A binder for this site had to deal with a helical surface on which charged side chains lay right beside short nonpolar ones. Glutamates, an aspartate and arginines called for polar partners, while the alanines and leucines between them offered only hydrocarbon to rest against. The target was a MarR family transcriptional regulator from Pseudonocardiaceae, and the binder was a nanobody. All structures and binding outcomes here were computational predictions, not experimental measurements.

Target sequence: MRLPHRSPLEALYEIVTTTTRGAEPALDALGLTMPTVYVLWAIDPDEPPPTMKAISERIDSTKSNLTFTTERLVELGYLTRTEDPSNRRFRVLALTPEGREAREAALAALDAACPLRKLGRKQLDQLFALLDHTLDD

Starting nanobody: QVQLQESGGGLVQAGGSLRLSCAASGNVSSILFTGWYRQAPGKEREFVAGIVGSITLYADSVKGRFTISRDNAKNTVYLQMNSLKPEDTAVYYCAARLKGALGLYWGQGTQVTVSS

Predicted complex (target, then binder):
Amino acid sequence: MRLPHRSPLEALYEIVTTTTRGAEPALDALGLTMPTVYVLWAIDPDEPPPTMKAISERIDSTKSNLTFTTERLVELGYLTRTEDPSNRRFRVLALTPEGREAREAALAALDAACPLRKLGRKQLDQLFALLDHTLDD
Amino acid sequence: QVQLQESGGGLVQAGGSLRLSCAASGNVSSILFTGWYRQAPGKEREFVAGIVGSITLYADSVKGRFTISRDNAKNTVYLQMNSLKPEDTAVYYCAARLKGALGLYWGQGTQVTVSS
């Protein structure tokens, strides 16, 4: 896809849309859509299972939207939703072994479809430094 | 860092079979996902098949005809391609995602040509 007016903003939009569209065959094979991928992506497998509230904040999702997407992921066998061991009032989202694998496959699909794969490692490091600077809180 | 080397490509008649190999070297213990992608002239690179842990994945266009498998002793991933069609003609690329690494590592590609 090419937009009629080429700017950094238009290039970012083209990169995101190209990545999403190109990843669809692999994501479909996993039973995933981008909303469910965002949930899997927001869970860090190296930390304790986060609460639904924490994930809602990370992906800027409404509570009802997150409930819908997590129900789908539970049905797929990628997540479990259980009580927080330290506070029974809250639910936590834990990746199953299959969910960890699906998460890695989904991220690989996005990487493979992303036009940024055409850049060398040095160029990617430079680009990240610029993007990270713009995203600083 | 990992290096990937594809092999097993070639010329085959429609209905025939080929087996592609992707041999990995370097930091092979960190590989989480290995996949096969293909690119025909003038087309975008597209997903074919992938393997991660116990999960195998296939694009709809190859389901039932292609099988991905892994030999951990040889650090090699295979793509068995049966019932080949002319539309399967492409350069086939192996790709790997490593734990903690940004992006994918890609092989050089192997040509598969299916004649009618």
């Amino acid at each position: 896809m090419r937009l009629p007016h080429r700017s950094p903003l238009e290039a970012l939009y083209e990169i995101v849309t190209t990545t999403t569209r190109g990843a669809e065959p692999a994501l479909d094979a996993l039973g995933l859509t981008m909303p469910t991928v965002y949930v899997l992506w927001a869970i860090d497998p190296d930390e304790p299972p986060p609460t639904m509230k924490a994930i809602s904040e990370r992906i800027d999702s409404t509570k009802s939207n997150l409930t819908f997407t997590t129900e789908r992921l539970v049905e797929l066998g990628y997540l479990t939703r259980t009580e927080d061991p330290s506070n029974r009032r809250f639910r936590v989202l834990a990746l199953t072994p299959e969910g960890r694998e699906a998460r890695e496959a989904a991220l690989a699909a996005l990487d493979a479809a992303c036009p940024l794969r055409k850049l060398g490692r040095k160029q990617l490091d430079q680009l990240f430094a610029l993007l990270d600077h713009t995203l600083d809180d | 860092q990992v290096q990937l080397q594809e092999s097993g490509g070639g010329l085959v008649q429609a209905g025939g079979s080929l087996r592609l190999s992707c041999a990995a070297s370097g930091n092979v213990s960190s590989i989480l996902f290995t996949g096969w992608y293909r690119q025909a002239p003038g087309k975008e690179r597209e997903f074919v098949a992938g393997i991660v842990g116990s999960i195998t994945l296939y694009a709809d266009s190859v389901k039932g005809r292609f099988t991905i498998s892994r030999d951990n002793a040889k650090n090699t991933v295979y793509l068995q391609m049966n019932s080949l069609k002319p539309e399967d003609t492409a350069v086939y690329y192996c790709a790997a995602r490593l734990k903690g690494a940004l992006g994918l590592y890609w092989g050089q590609g192997t040509q598969v040509t299916v004649s009618s």

Residues are numbered sequentially along each chain, with no antibody numbering scheme. In the starting model, the nanobody's CDR1 and CDR3 lay along the target helix that carries Glu104, Ala108 and Asp111, with CDR2 further back near the target's Glu101. Framework residues also took part: the binder's Tyr37 and Trp106 rested on the target's Ala112, its Phe47 on Ala26, and its Arg45 against the like-charged Arg117. Every mutation was made in the nanobody, and each variant was compared with the best design so far.

Phe33Ile, in CDR1, made the nanobody far less likely to bind, by the model. The phenylalanine had lain against the target's Ala105 and Ala108, whose small side chains leave room for a broad ring to approach the helix. With isoleucine, the model found no dependable arrangement of the complex. Isoleucine is also hydrophobic, but it is shorter and branches near the backbone, so it probably could not cover the same patch.

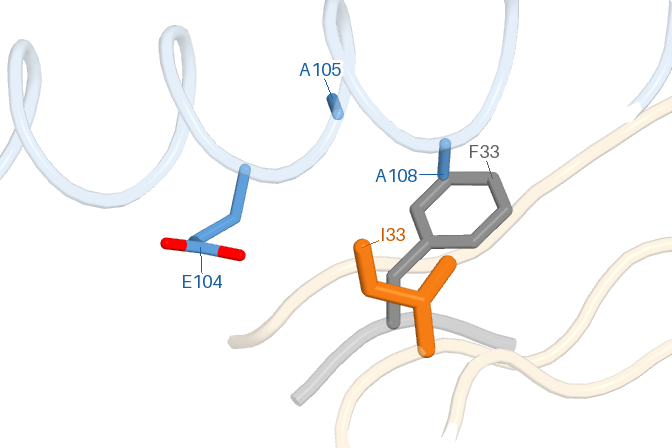
Phe33Ile beside the target's Glu104, Ala105 and Ala108, with the old side chain in gray, the new one in orange and target residues in blue. Each close-up shows one of several predicted models, with close polar atoms joined by dashes; only those that persist from model to model count as bonds in the text.

With Ser54Tyr, in CDR2, predicted affinity fell sharply. The serine had hydrogen-bonded to the target's Glu101 through both its backbone and its side chain, and the variant could not be placed with confidence. Tyrosine keeps a hydroxyl but holds it at the far end of a ring, which likely ruled out the same close grip on the carboxylate.

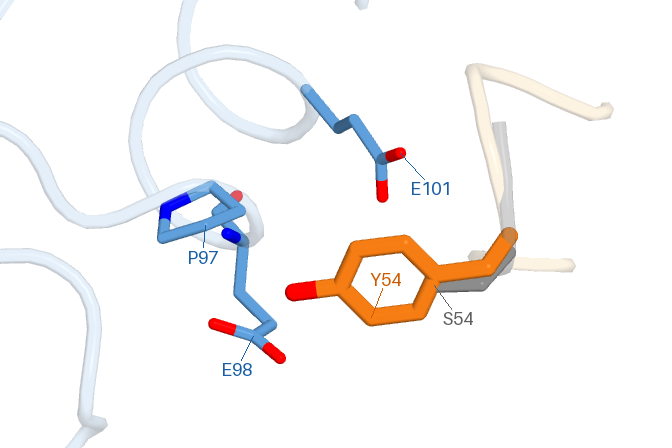
Ser54Tyr, laid onto the earlier design's pose, with the target's Pro97, Glu98 and Glu101.

Phe33Met gave a much poorer predicted binder. The ring's contact with the target's Ala105 and Ala108 was again given up, and no reliable complex emerged. Methionine is long and flexible enough to adapt to many nonpolar surfaces, so the result suggested that this patch needed the flat, rigid shape of the ring as well as its hydrophobicity.

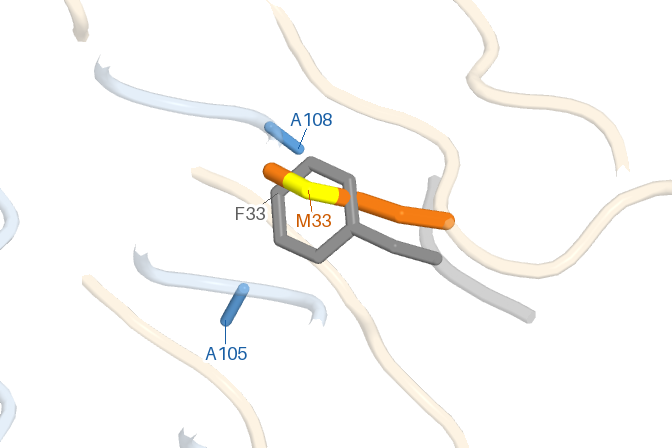
Phe33Met with the target's Ala105 and Ala108.

Computed binding went down with Gly103Pro, in CDR3. Glycine and proline alike only grazed the target's Asp111, but the contacts around them changed. The binder's Leu104 gained a backbone hydrogen bond to Asp111, while its Arg97 lost the salt bridge to that same residue. Proline restricts the backbone and may have reset the loop, exchanging a charge pair for a less useful interaction.

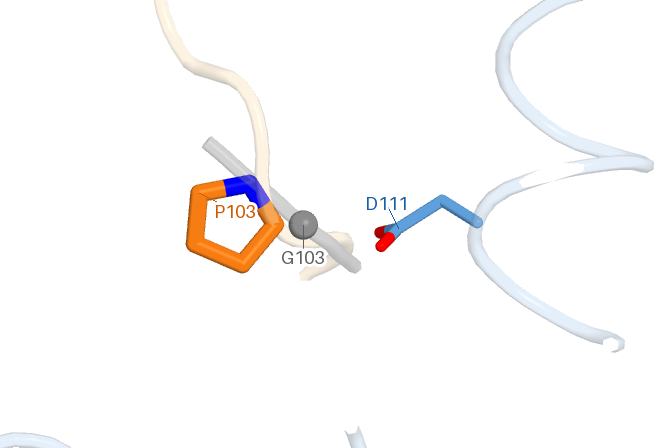
Gly103Pro next to the target's Asp111.

Phe33Pro lowered predicted affinity steeply. Nothing as large as the phenyl ring remained to meet the target's Ala105 and Ala108, and the binder's position became uncertain. Proline may also have strained CDR1, although the simplest reading of all three substitutions was that none could replace an aromatic face against the helix.

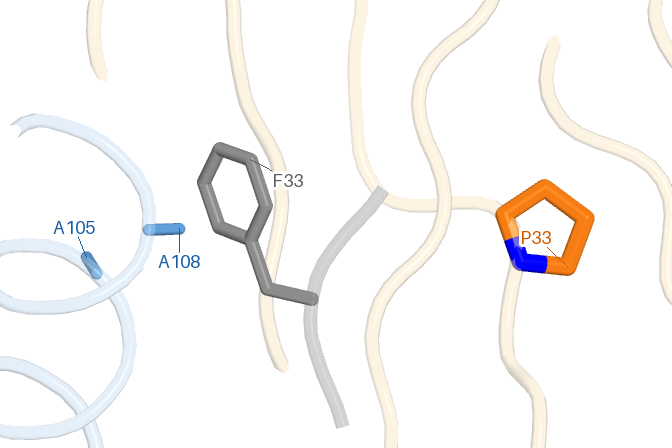
Phe33Pro, laid onto the earlier design's pose, with the target's Ala105 and Ala108.

The Ile55Asn variant, changed in CDR2, was less likely to bind, by the model. Isoleucine had leaned on the target's Glu98 and Glu101, and asparagine yielded no trustworthy pose. A polar amide might seem a natural partner for glutamates, but each glutamate also has a hydrocarbon stem. The isoleucine had probably been using those stems as a nonpolar surface.

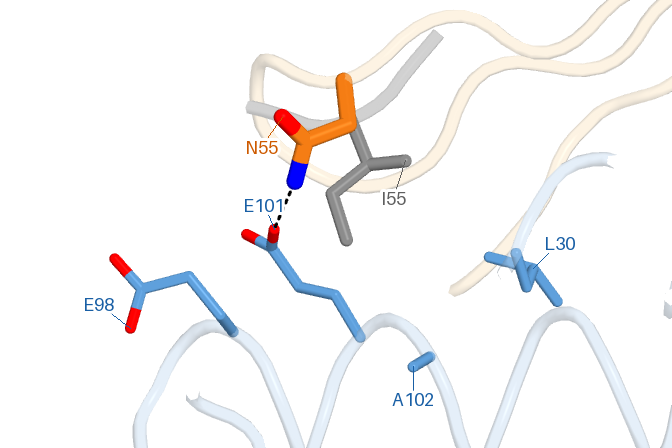
Ile55Asn among the target's Leu30, Glu98, Glu101 and Ala102.

Gly53Arg, also in CDR2, sent computed binding far down. The glycine had made only glancing contact with the target's Glu101, and with arginine the model could not settle on a complex. Opposite charge alone was therefore not enough. The long side chain may have found no way to pair with Glu101 without disturbing the neighboring binder residues that already held it.

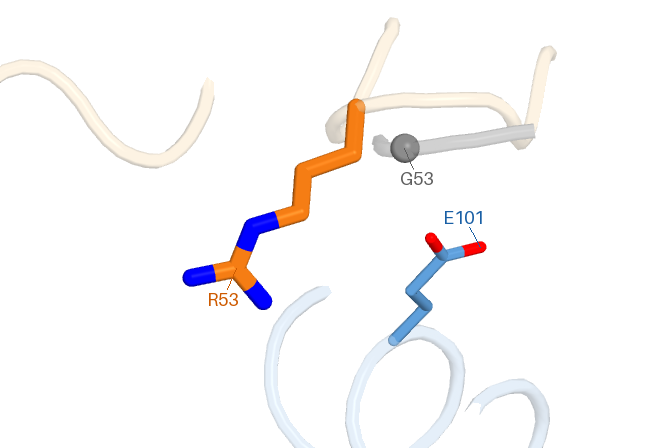
Gly53Arg beside the target's Glu101.

Predicted affinity dropped heavily with Arg97Met, in CDR3. The arginine had formed salt bridges with the target's Glu104 and Asp111 while lying against Leu107 and Ala108. The methionine variant had no well-defined binding position. Methionine can mimic arginine's nonpolar stem but not its charged tip, which pointed to the pairing with the acids as the important loss.

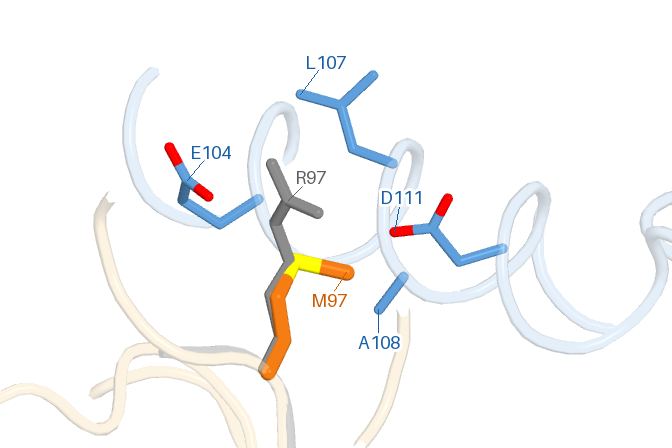
Arg97Met, laid onto the earlier design's pose, with the target's Glu104, Leu107, Ala108 and Asp111.

Val52Glu, in CDR2, was a far poorer predicted binder. Valine had sat against the target's Glu101, and the mutation left the model unsure where the nanobody belonged. It replaced a compact nonpolar group with a longer, negatively charged one on an acidic stretch of helix. Both the poorer fit and charge repulsion could have contributed.

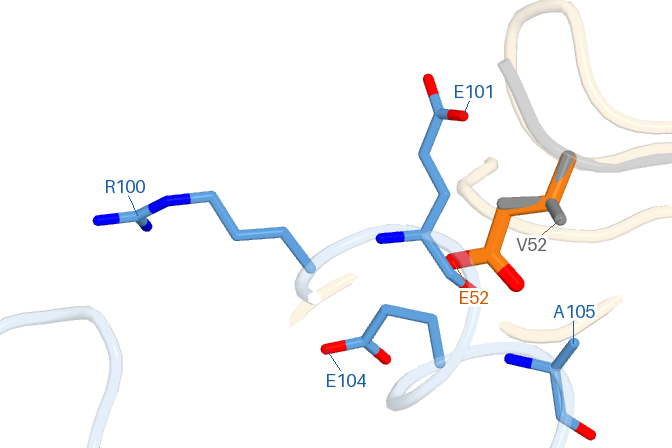
Val52Glu, laid onto the earlier design's pose, with the target's Arg100, Glu101, Glu104 and Ala105.

Arg97Phe left the nanobody much less likely to bind, by the model. A ring could in principle have covered the target's Leu107 and Ala108, but it offered no charge to Glu104 or Asp111, and no credible complex was found. Together with the methionine result, this suggested that nonpolar contact could not substitute for arginine's salt bridges.

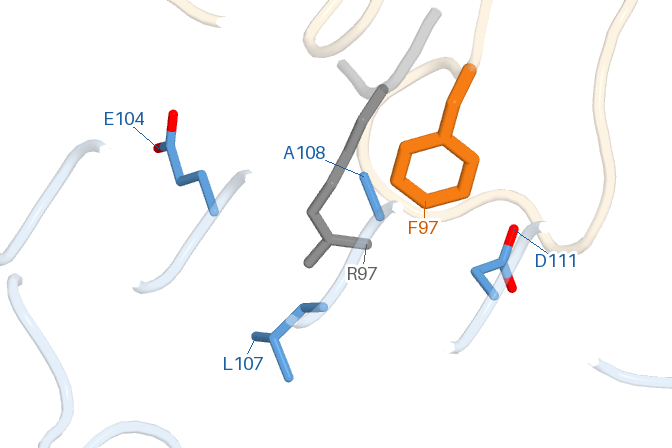
Arg97Phe with the target's Glu104, Leu107, Ala108 and Asp111.

Tyr58Phe, in CDR2, left computed binding about unchanged. Both rings merely brushed the target's Ala29, so the tyrosine's hydroxyl appeared to contribute little at this edge of the interface. The mutation was not kept, and the starting nanobody remained the best design so far.

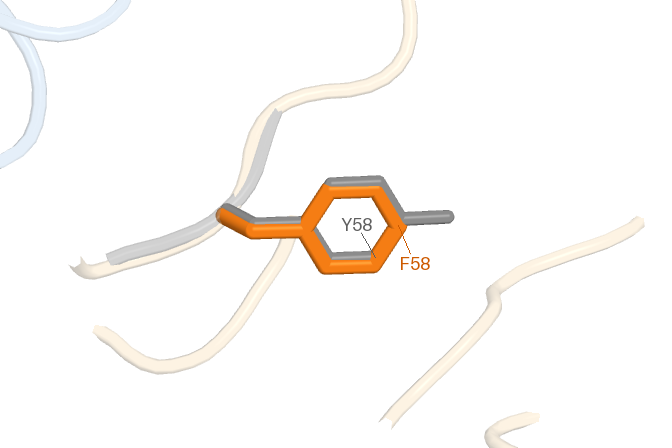
Tyr58Phe, with no target residue close enough to be drawn.

With Leu102Trp, in CDR3, predicted affinity rose greatly. The leucine had made no consistent contact with the target, whereas the tryptophan reached the target's Leu116 and Leu124. Next to it, the binder's Gly103 gained a backbone hydrogen bond to Asp111. The large indole seemed to have bridged the gap to an unused hydrophobic patch, perhaps steadying the loop as it did so. This variant became the best design so far, and Trp102 was carried forward.

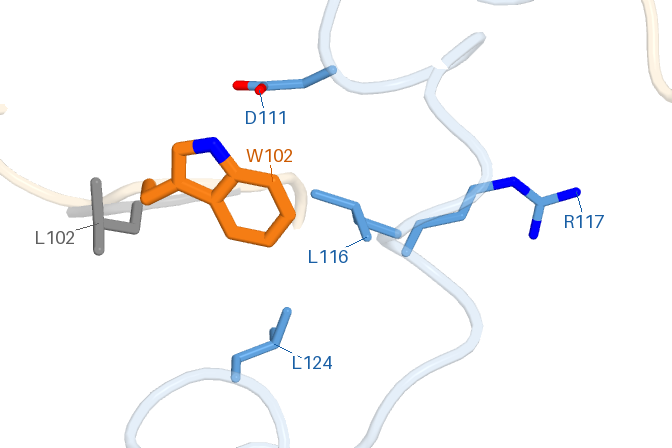
Leu102Trp with the target's Asp111, Leu116, Arg117 and Leu124.

Leu104Asn, made in CDR3 of the Trp102 design, produced a much poorer predicted binder. The binder's leucine had nestled against the target's Ala108, Asp111 and Ala112, and without it the pose was no longer reliable. Asparagine is of similar size but polar. Burying an amide against alanine methyl groups would cost it hydrogen bonds to water, probably with little in return.

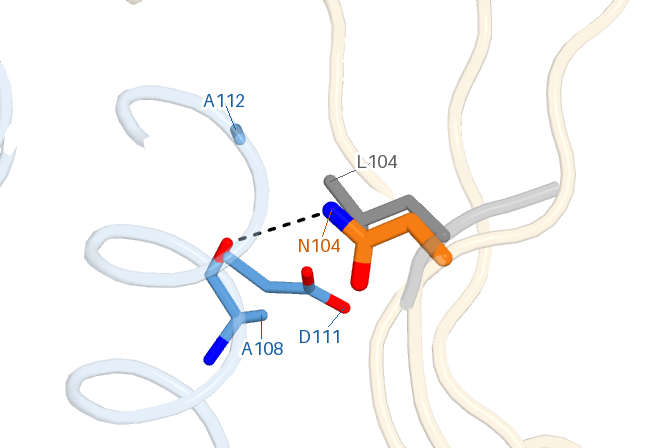
Leu104Asn with the target's Ala108, Asp111 and Ala112.

Gly103Asp brought computed binding down. The glycine's backbone hydrogen bond to the target's Asp111 gave way to a salt bridge with Arg121, and the whole nanobody shifted. The binder's Glu44, Phe47 and Val52 gained contacts with the target's Lys118, Ala112 and Glu104, respectively, and its Arg45 no longer faced the like charge of Arg117. However, the binder's Phe33 came off Ala105 and its Tyr37 came off Ala112. The new charge pair apparently did not make up for the lost backbone bond and aromatic packing.

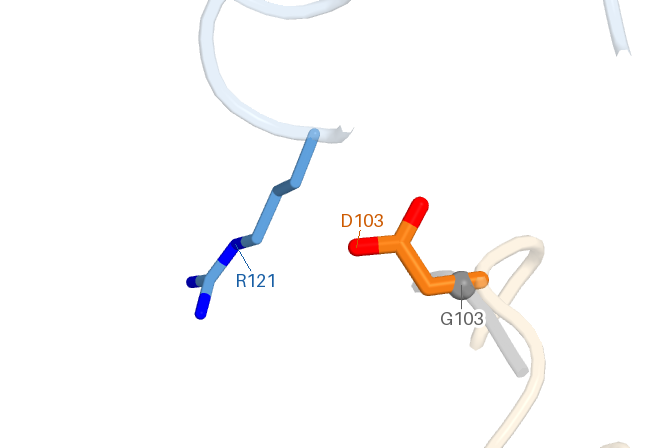
Gly103Asp and the target's Arg121, with the old binder laid onto the new pose.

For Gly103Asn, the fall in predicted affinity was large. The backbone hydrogen bond to the target's Asp111 disappeared, and asparagine made only faint contact with that residue, with no salt bridge to compensate. Proline, aspartate and asparagine had now each done worse than glycine. A plausible common cause was that the loop needed glycine's small size or backbone freedom to sit well beside Asp111.

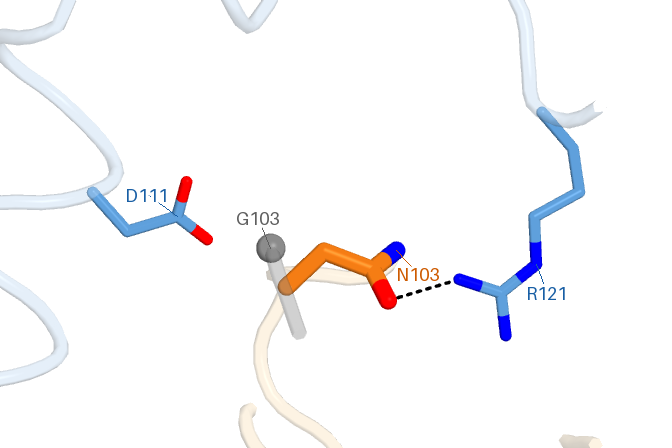
Gly103Asn with the target's Asp111 and Arg121.

Val52Phe was far less likely to bind, by the model. In place of valine's contact with the target's Glu101, there was no convincing pose at all. Since a nonpolar ring had fared badly here just as a charged glutamate had, size was the likelier shared problem. The space against the helix seemed suited to a short side chain.

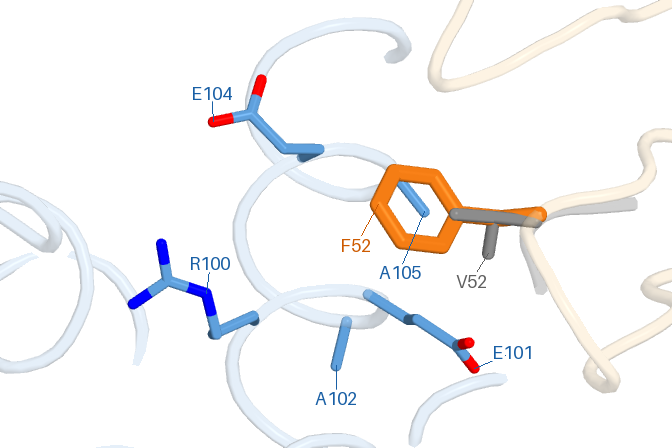
Val52Phe with the target's Arg100, Glu101, Ala102, Glu104 and Ala105.

Gly53Ser made a poorer predicted binder. Where glycine had scarcely met the target's Glu101, serine pressed against it and formed a hydrogen bond, and the binder's Val52 gained contact with Ala105. The binder's Ser54, however, lost its backbone hydrogen bond to Glu101. The new hydroxyl may have competed for the carboxylate and displaced a better-placed interaction.

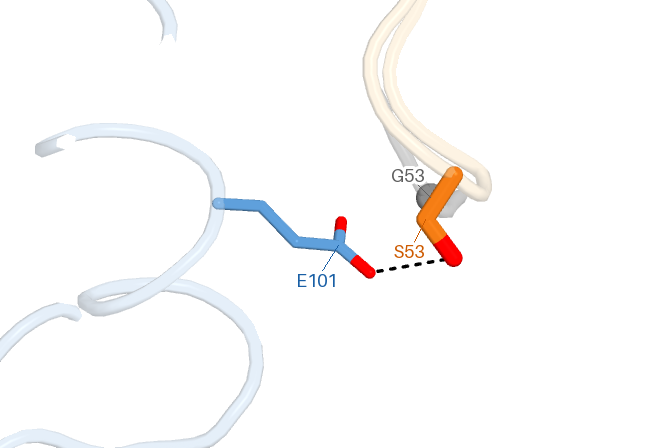
Gly53Ser beside the target's Glu101.

Computed binding went up with Gly53Pro. Proline turned the glycine's light touch on the target's Glu101 into close packing, and the binder's Ser54 kept its hydrogen bonds. Elsewhere, the binder's Arg45 packed against Arg117, and its Arg97 packed against Glu104 while coming near the like charge of Arg103. The binder's Ile55 lost contact with Glu101. Unlike arginine or serine, proline has no donor to compete for the carboxylate, and its compact ring may have held CDR2 in a suitable shape. The mutation was kept.

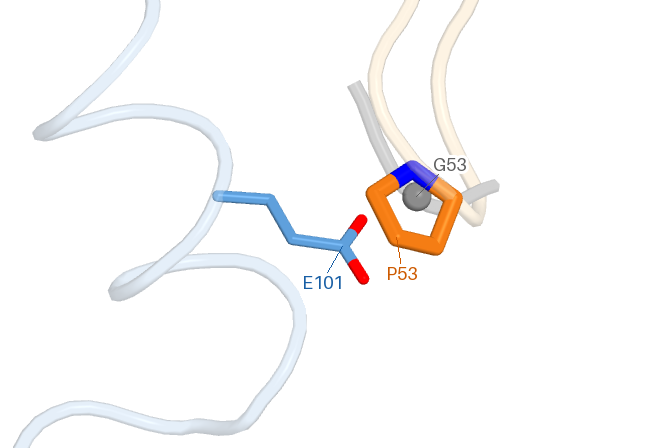
Gly53Pro beside the target's Glu101.

The best design overall was Gly53Pro + Leu102Trp, a far better predicted binder than the starting nanobody, with a confidently modelled interface. The larger step came from the tryptophan, which in the final model lay against the target's Arg121 and Leu124.

Final nanobody: QVQLQESGGGLVQAGGSLRLSCAASGNVSSILFTGWYRQAPGKEREFVAGIVPSITLYADSVKGRFTISRDNAKNTVYLQMNSLKPEDTAVYYCAARLKGAWGLYWGQGTQVTVSS

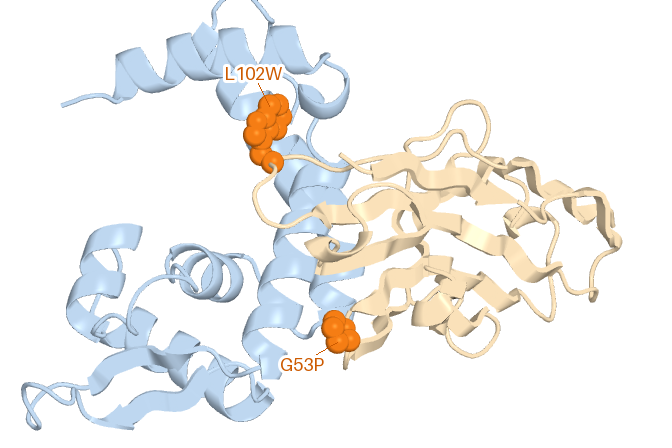
The whole final complex, with the target in pale blue, the binder in pale orange and the side chains that differ from the start as orange spheres.

The predictions favored a binder that matched the alternating chemistry of the target's helix. Arginine at binder position 97 paired with the target's Glu104 and Asp111, while an aromatic ring at 33 and a leucine at 104 covered the target's Ala105, Ala108 and Ala112. A large tryptophan at binder position 102 extended the interface toward the target's Leu124, and glycine was preferred beside it at 103. Around the target's Glu101, the model favored compact binder residues: valine at 52, proline at 53 and a hydrogen-bonding serine at 54. Isoleucine did better than asparagine at 55, though that comparison came before Pro53 was introduced.

The changes to avoid, on these predictions, were long or bulky side chains at binder positions 52 to 54, loss of the ring at 33 or the charge at 97, a polar residue at 104, and replacement of Gly103. A new hydrogen bond or salt bridge was a poor trade when it came at the cost of an existing one. The model favored added nonpolar contact from positions that had been making little, with the established polar anchors left in place.